Q: How does a nanobody grip a helical surface where greasy side chains sit among lysines and aspartates, whose charges are costly to bury without a partner? The target is a tetratricopeptide repeat protein from Nitrososphaerota.

Target sequence: MTILVGLFSRTPRELQIKDNIQKFKELKKLVKEKKYTAALKLGTEYLEKNPNHHDVLFIVGGIHYMKNNHETAISYFDRSLEIGSHDLDVLFLKAYSHQKLGENKRVIQCCDKIREIDPKNKAVSELLEQLNS

Starting nanobody: EVQLVESGGGVVQPGRSLRLSCAASGFTSFIIYLHWVRQAPGKGLEWIGNIRTVRYINYNPSLKSLVTISRDDSTNTLYLQMNSLRAEDTAIYYCARSYYFDNYFDYWGKGTLVTVSS

A model of the two together, with the target as the first chain:
């Protein structure tokens, strides 16, 4: 019985890490299969225990973006940017979300942040030109 | 169904320019990278760069000054512009796809051959 006790005596943190790995793997699978309702449920539950997971915040926000839930998407992108403020993919999706909401001043703010990171970004120039059209 | 179809390869003289195309279909886009990869004769795969739908582009640092990647969203076509071609640029050029959270390509095109020869 001693050997079996050792096998079943993992710490709560070790069990949480294993569960998080498995849940993130399942989330990626759901996104690949385009099962977005299930992905949102799993991703939201994941974030209750792991509120600062950059990739899950981006995935959940991106699904909301695809569903045209742009205010909700921005909320998740803002949380993601608090953790990794230099993520250009998040900044661009945030900018496009503000554009869809007609919030041009916010689009410009996102573009300014993108240009601090990548001053020659052509997509920023194109987006800013669309605002002036 | 995902399809990636490269075109624009052929024989070109050194010093000339060439633009390759990759027609992409069957994907949705906020989490997908599209890549250019090449394989010279007798060599391994060399990653050239990638682009996402949001038009953020990453390049292999050793090739950054030699190539330009772009995308036309209306036709869902990825481009590779190569300038001042040299014999060492002779290779099969592939278009490939990955999810941003994966470390492997899940779809490849058949490739297009570029031969730089006098």
């Amino acid at each position: 019985m001693t050997i079996l006790v050792g096998l079943f005596s993992r710490t709560p943190r070790e069990l949480q890490i294993k569960d998080n790995i498995q849940k993130f793997k399942e989330l990626k699978k759901l996104v690949k299969e385009k099962k977005y309702t299930a992905a949102l449920k799993l991703g939201t539950e994941y974030l209750e225990k792991n509120p600062n997971h950059h990739d899950v915040l981006f995935i959940v926000g991106g699904i909301h973006y695809m569903k045209n839930n742009h205010e909700t998407a921005i909320s998740y992108f803002d949380r993601s940017l608090e953790i990794g403020s230099h993520d250009l993919d998040v900044l661009f999706l945030k900018a496009y979300s503000h554009q869809k909401l007609g919030e041009n001043k916010r689009v410009i703010q996102c573009c300014d942040k993108i240009r601090e990171i990548d001053p020659k970004n052509k997509a920023v120039s194109e987006l800013l030109e669309q605002l002036n059209s | 169904e995902v399809q990636l179809v490269e075109s624009g390869g052929g024989v070109v003289q050194p010093g000339r320019s060439l633009r390759l195309s990759c027609a992409a279909s069957g994907f949705t886009s906020f989490i997908i990278y599209l890549h250019w990869v090449r394989q010279a004769p007798g060599k391994g795969l060399e990653w050239i760069g990638n682009i996402r739908t949001v038009r953020y582009i990453n390049y292999n640092p050793s090739l950054k000054s030699l190539v330009t990647i772009s995308r036309d969203d209306s036709t869902n076509t990825l481009y590779l512009q190569m300038n001042s071609l040299r014999a060492e640029d002779t290779a099969i050029y592939y278009c490939a796809r990955s999810y941003y959270f994966d470390n492997y390509f899940d779809y490849w095109g058949k490739g297009t051959l570029v031969t730089v020869s006098s």

A: It has to match both shape and charge with its binding loops, CDR1, CDR2 and CDR3. The structures and binding effects here may be plausible, but all are computed rather than measured. Mutations are always in the binder, and numbering runs sequentially along each chain, with no antibody scheme.

Q: Is a variant with alanine in place of Thr28, tyrosine in place of Phe30 and glycine in place of Arg52 an improvement?

A: No, it is predicted to be far worse, with no reliable bound structure. Thr28 has no steady contact, but Phe30 in CDR1 rests against the target's Phe58, Ile59, Gly62, Met66 and Leu93, and Arg52 in CDR2 pairs with target Asp89. A hydroxyl may suit that nonpolar patch poorly, though no mutation is isolated.

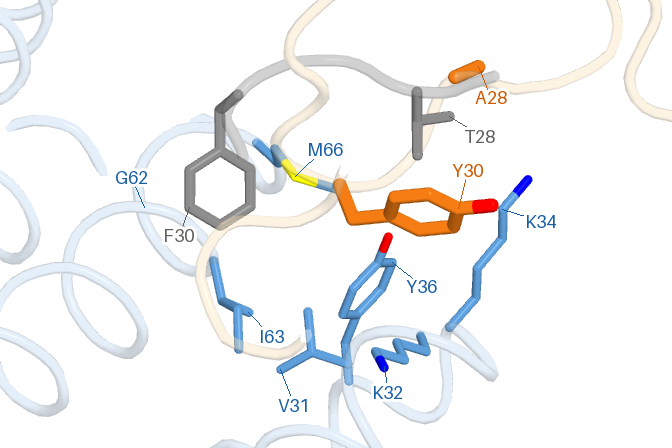
Tyrosine in place of Phe30 and alanine in place of Thr28, overlaid on the earlier pose, with old side chains gray, new ones orange and target residues, including Gly62 and Met66, blue. Here and below, any dashes link polar atoms that lie close in one sampled model; only those that persist from model to model count as bonds in the text.

Q: Is valine in place of Tyr56, with arginine in place of Tyr100, worth pursuing?

A: Yes, it is predicted to bind better, and it becomes the parent sequence for the next step. Tyr100 in CDR3 hydrogen-bonds to target Asp55, whereas arginine forms salt bridges with the target's Asp55, Asp87 and Asp89 and still lies against Phe58. A positive charge plausibly suits this acidic cluster. Val56 keeps target Leu88 and adds Phe92, so it may contribute too.

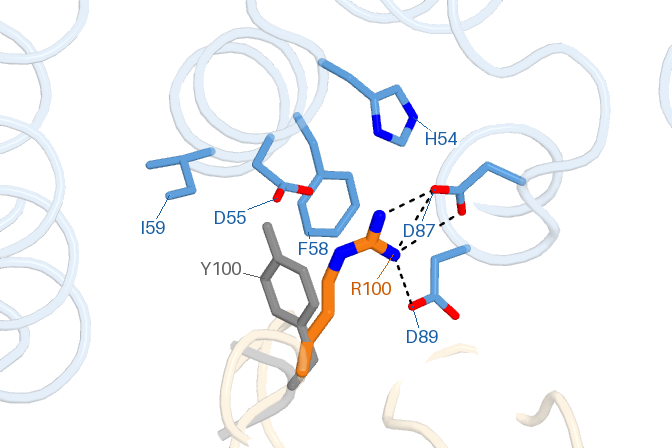
Arginine in place of Tyr100, with target Asp55, Phe58, Asp87 and Asp89.

Q: Do phenylalanine in place of Tyr33 and tyrosine in place of both Arg52 and Asp102 weaken the binder?

A: Yes, predicted binding is weaker. Target Asp89 loses its hydrogen bond from Tyr33 and its salt bridge from Arg52, while target Lys32 loses its pairing with Asp102. The new rings apparently offer these charges too little in return.

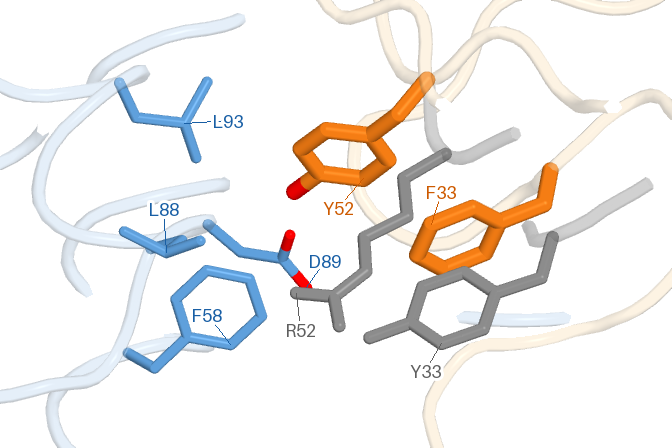
Tyrosine in place of Arg52 and phenylalanine in place of Tyr33, with target Leu88 and Asp89.

Q: Does serine in place of Arg55, with glutamine in place of Arg100, hold the target more firmly?

A: No, much less firmly in the prediction, which cannot place the binder with confidence. In the parent sequence, Arg55 pairs with target Glu126 and Arg100 with the acidic cluster. Neutral replacements cannot form those salt bridges, a likely cost.

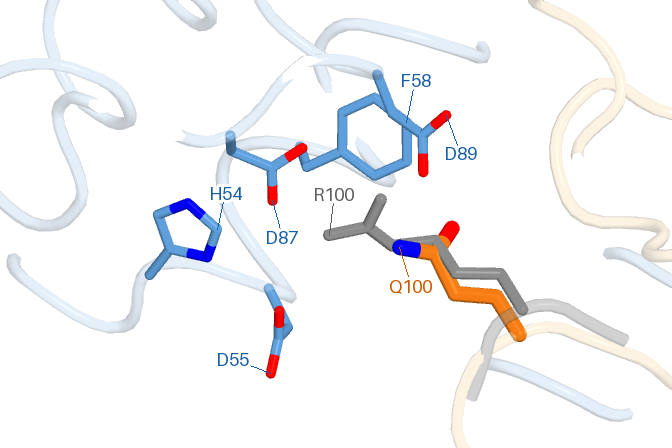
Glutamine in place of Arg100, with target Asp55, Asp87 and Asp89.

Q: I need a binder at least as good as the parent sequence. Does lysine in place of Val54, with glutamine in place of Phe101, clear that bar?

A: No, it is predicted to fall far short, and its placement is uncertain. Val54 sits against the target's Asp89, Phe92 and Leu93, and Phe101 against its Lys28 and Ile59. Both mutations put polar groups where nonpolar ones pack, and either could be responsible.

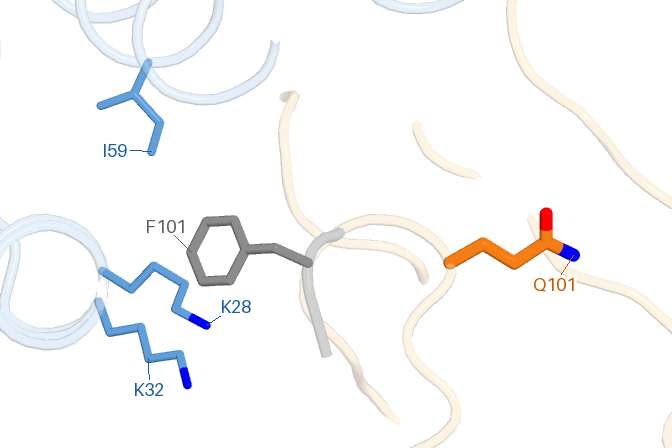
Glutamine in place of Phe101, overlaid on the earlier pose, with target Lys28, Lys32 and Ile59.

Q: Do glutamine in place of Gly26, leucine in place of Val54 and glutamate in place of Asp102 improve matters?

A: No, the prediction is about on par, so the parent sequence stays. Position 26 still grazes target Lys34, and Glu102 preserves the salt bridge to target Lys32. Leu54 shifts to target Tyr65 while binder Thr53 takes over contact with target Asp89 and Leu93, perhaps compensating.

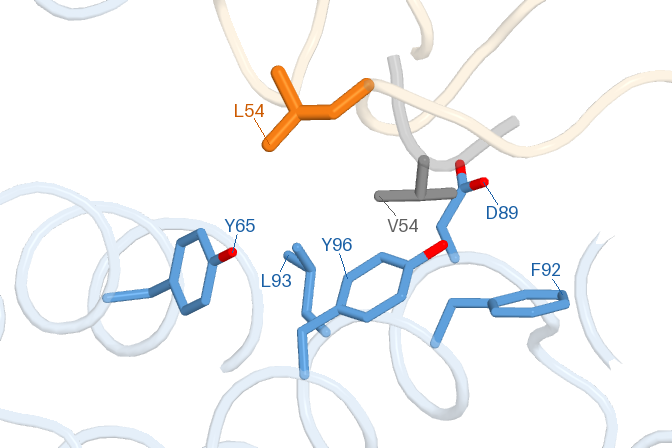
Leucine in place of Val54, with target Tyr65, Asp89, Phe92 and Leu93.

Q: Is glutamate in place of Arg52, with tyrosine in place of Arg55, worth taking further?

A: No, it is predicted to bind worse. Glu52 brings a negative charge close to target Asp89, probably turning attraction into repulsion. Tyr55 still touches target Ala123 but cannot make the salt bridge to Glu126.

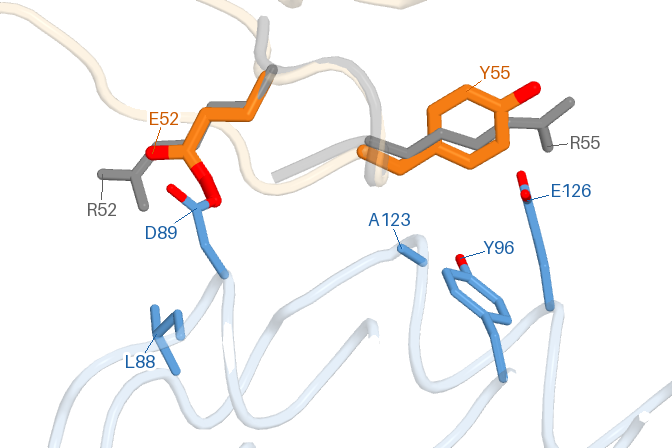
Tyrosine in place of Arg55 and glutamate in place of Arg52, with target Asp89, Ala123 and Glu126.

Q: Does leucine in place of Ile31, with serine in place of Val54, make a weaker binder?

A: No, a stronger one by prediction, and both mutations carry forward. Leu31 keeps target Val31 and trades Lys32 for the hydrophobic Phe58 and Ile59. Where valine only packs, Ser54 hydrogen-bonds to target Asp89, with backbone bonds to Asp89 and Asn121. Either gain may offset the loss of Arg52's salt bridge in this variant.

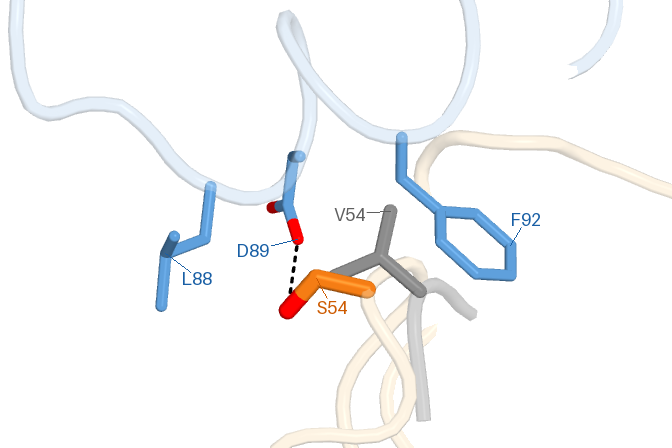
Serine in place of Val54, the old binder overlaid on the new pose, with target Leu88, Asp89 and Phe92.

Q: I'm curious whether aspartate in place of Ser29 and glycine in place of both Arg52 and Arg55 leave the target more firmly bound.

A: Yes, more firmly as modelled, giving a new parent sequence. Arg52 by now only brushes target Asp89, so removing it probably costs little. Gly55 gives up packing against the target's Phe92 and Ala123 for a backbone hydrogen bond to Asn121, and binder Ser54 gains one to target Tyr96. Glycine may let CDR2 settle differently. Asp29 only skims the target's Lys34 and Tyr36.

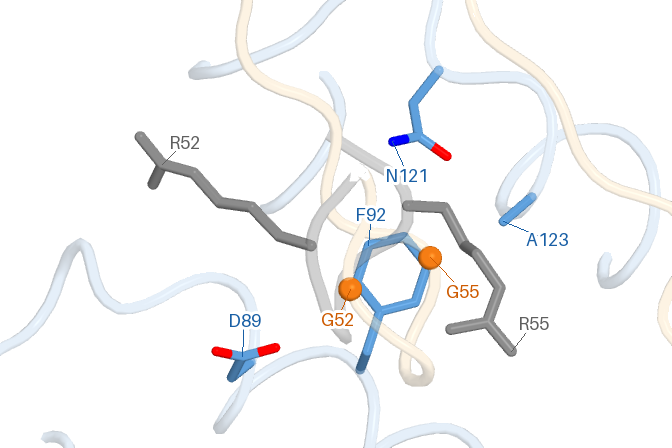
Glycine in place of Arg55 and Arg52, with target Asp89, Phe92 and Asn121.

Q: Do arginine in place of Tyr33, proline in place of Ser54 and tyrosine in place of Arg100 at least match that?

A: No, the variant is predicted to fall short. Arg33 forms a salt bridge with target Asp89, but Pro54 lacks serine's hydroxyl, and Tyr100 offers a hydrogen bond to target Asp55 instead of salt bridges across the cluster. The relocated charge seems insufficient compensation.

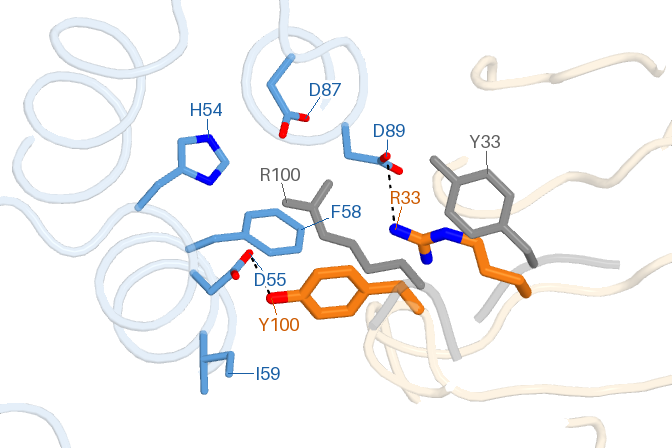
Tyrosine in place of Arg100 and arginine in place of Tyr33, with target Asp55, Asp87 and Asp89.

Q: Is tyrosine in place of both Gly55 and Ile57 an improvement?

A: No, it is a large predicted setback. Tyr55 keeps the backbone bond to target Asn121 and adds Ala123, while Tyr57 finds no steady partner. Binder Ser54 loses its bond to target Tyr96, and Val56 its contact with target Asp89. Bulky rings may disturb the loop, but these modest changes hardly explain so large a drop.

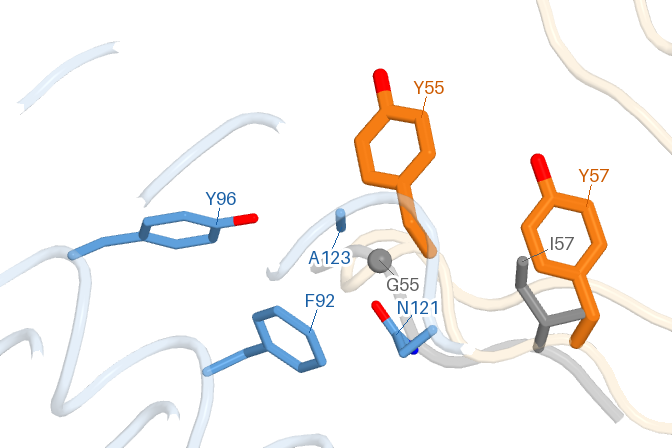
Tyrosine in place of Gly55 and Ile57, with target Tyr96, Asn121 and Ala123.

Q: Is arginine in place of Ser54, with proline in place of Arg100, worth pursuing?

A: No, predicted binding is far worse, with no dependable complex. Proline cannot reproduce Arg100's salt bridges and constrains the CDR3 backbone, while arginine may crowd serine's spot beside the target's Asp89 and Phe92.

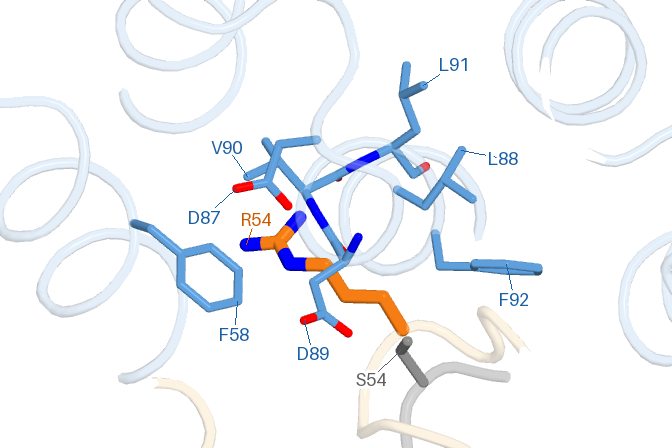
Arginine in place of Ser54, overlaid on the earlier pose, with target Leu88, Asp89 and Phe92.

Q: Do leucine in place of Ser54 and glutamine in place of both Tyr99 and Arg100 weaken binding?

A: Yes, greatly, according to the prediction, which leaves the binder's position unresolved. This step removes the hydroxyl at target Asp89, the ring against target Lys32 and the charge at the acidic cluster. Leucine at 54 is tolerated in an earlier step, so suspicion leans toward the CDR3 mutations.

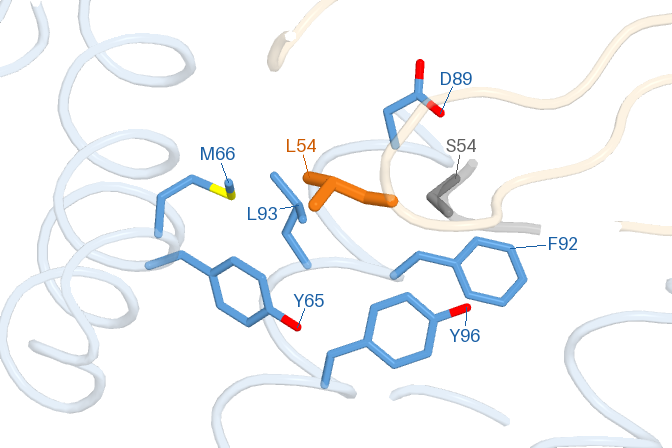
Leucine in place of Ser54, with target Asp89, Phe92, Leu93 and Tyr96.

Q: Does methionine in place of Ser54, with glutamine in place of Tyr104, tighten the hold?

A: No, the modelled hold is looser. Met54 lies against the target's Phe92, Leu93 and Tyr96 but forfeits the hydrogen bond to Asp89, and Gln104 drops the one to target Lys32. Extra nonpolar contact apparently does not repay those losses.

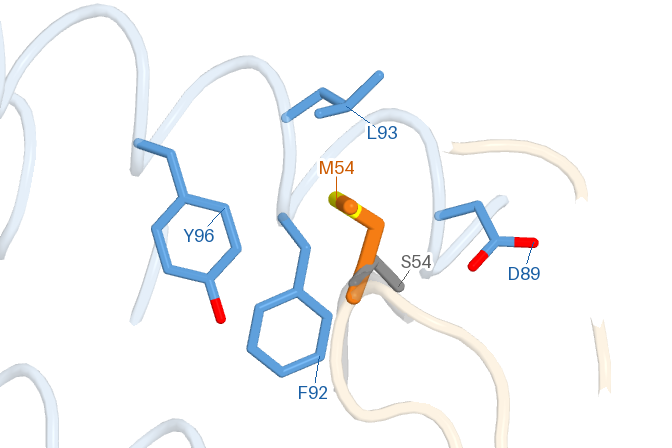
Methionine in place of Ser54, with target Asp89, Phe92, Leu93 and Tyr96.

Q: Do phenylalanine in place of Leu31, tyrosine in place of Arg100 and asparagine in place of Tyr104 keep up with the parent sequence?

A: No, computed binding falls short. Phe31 leaves target Val31 and reaches Gly62, Tyr65 and Leu93. Tyr100 hydrogen-bonds to target Asp89 without any salt bridge, and Asn104 loses target Lys32. The lost polar contacts plausibly outweigh the new packing.

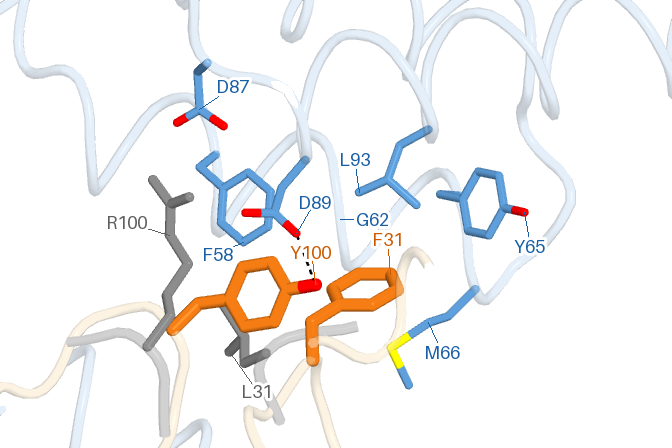
Tyrosine in place of Arg100 and phenylalanine in place of Leu31, with target Phe58, Tyr65 and Asp89.

Q: Are tryptophan in place of Val56, phenylalanine in place of Tyr99 and leucine in place of Arg100 an improvement?

A: No, the prediction is far worse and gives no trustworthy arrangement. Leucine cannot balance the aspartates' charge, and tryptophan may be too large for valine's place against the target's Leu88, Asp89 and Phe92. The effect of removing Tyr99's hydroxyl cannot be separated out.

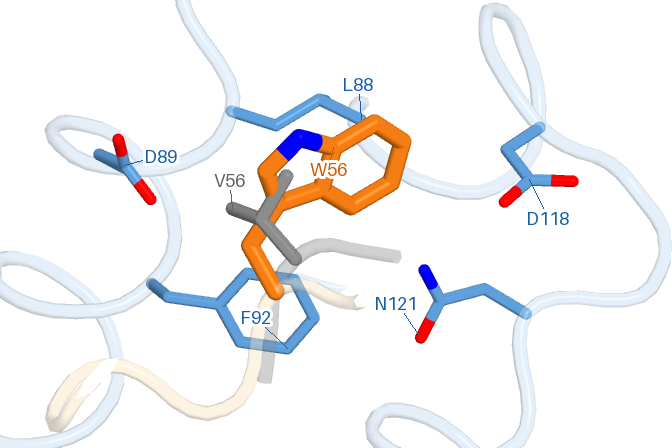
Tryptophan in place of Val56, with target Leu88, Asp89 and Phe92.

Q: Is serine in place of Gly52, with alanine in place of both Thr53 and Ser54, worth keeping?

A: No, it is expected to bind worse. Ala54 loses the hydrogen bond to target Asp89, and although Ser52 supplies another, binder Gly55 lets go of target Asn121. Position 53 has no steady contact either way. Where the hydroxyl sits may matter.

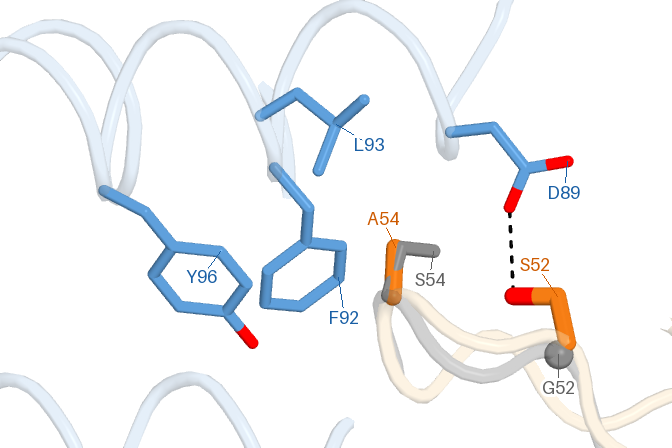
Alanine in place of Ser54 and serine in place of Gly52, with target Asp89, Phe92 and Tyr96.

Q: Do methionine in place of Phe30, phenylalanine in place of Tyr99 and threonine in place of Asp102 make a weaker binder?

A: Yes, much weaker by prediction, with no convincing bound structure. Flexible methionine may fill the nonpolar patch less well than a ring. Threonine also cannot form Asp102's salt bridge with target Lys32, the residue that binder Tyr99 leans on.

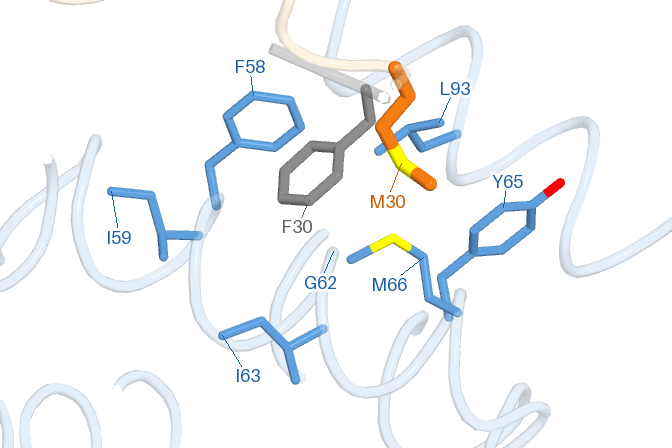
Methionine in place of Phe30, with target Phe58, Ile59, Gly62, Met66 and Leu93.

Q: Which design comes out best overall?

A: The one carrying Asp29, Leu31, Gly52, Ser54, Gly55, Val56 and Arg100. It is predicted to bind far better than the start, with a confidently modelled interface.

Final sequence: EVQLVESGGGVVQPGRSLRLSCAASGFTDFLIYLHWVRQAPGKGLEWIGNIGTSGVINYNPSLKSLVTISRDDSTNTLYLQMNSLRAEDTAIYYCARSYRFDNYFDYWGKGTLVTVSS

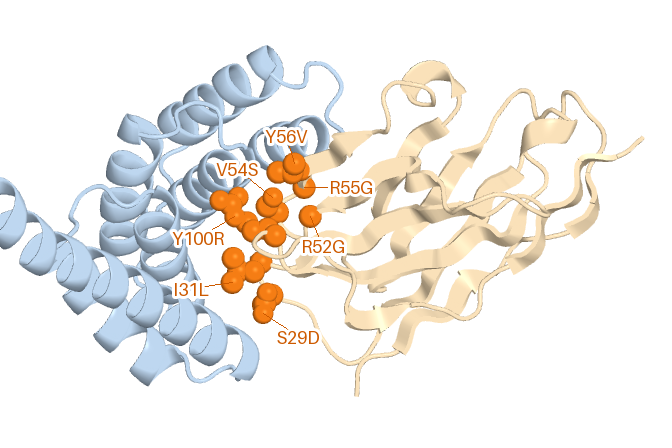
The whole final complex, with the target pale blue, the binder pale orange and side chains that differ from the start as orange spheres.

Q: What does this target want from a binder?

A: Because the mutations come in groups, individual roles are inferences. The predictions most consistently favor arginine at 100, facing the target's Asp55, Asp87 and Asp89, since every variant that replaces it fares worse. They favor hydrophobic Phe30, Leu31 and Phe101 around the target's Phe58 and Ile59, and Tyr99, an acidic residue at 102 and Tyr104 around target Lys32.

In CDR2 they favor small residues: glycine at 52 and 55, valine at 56 against target Leu88 and Phe92, and serine at 54, which joins binder Tyr33 in hydrogen-bonding to target Asp89. They disfavor a negative charge beside that aspartate, bulky rings at 55 and 57 together, polar groups on the hydrophobic anchors, and trading salt bridges or hydrogen bonds for extra packing.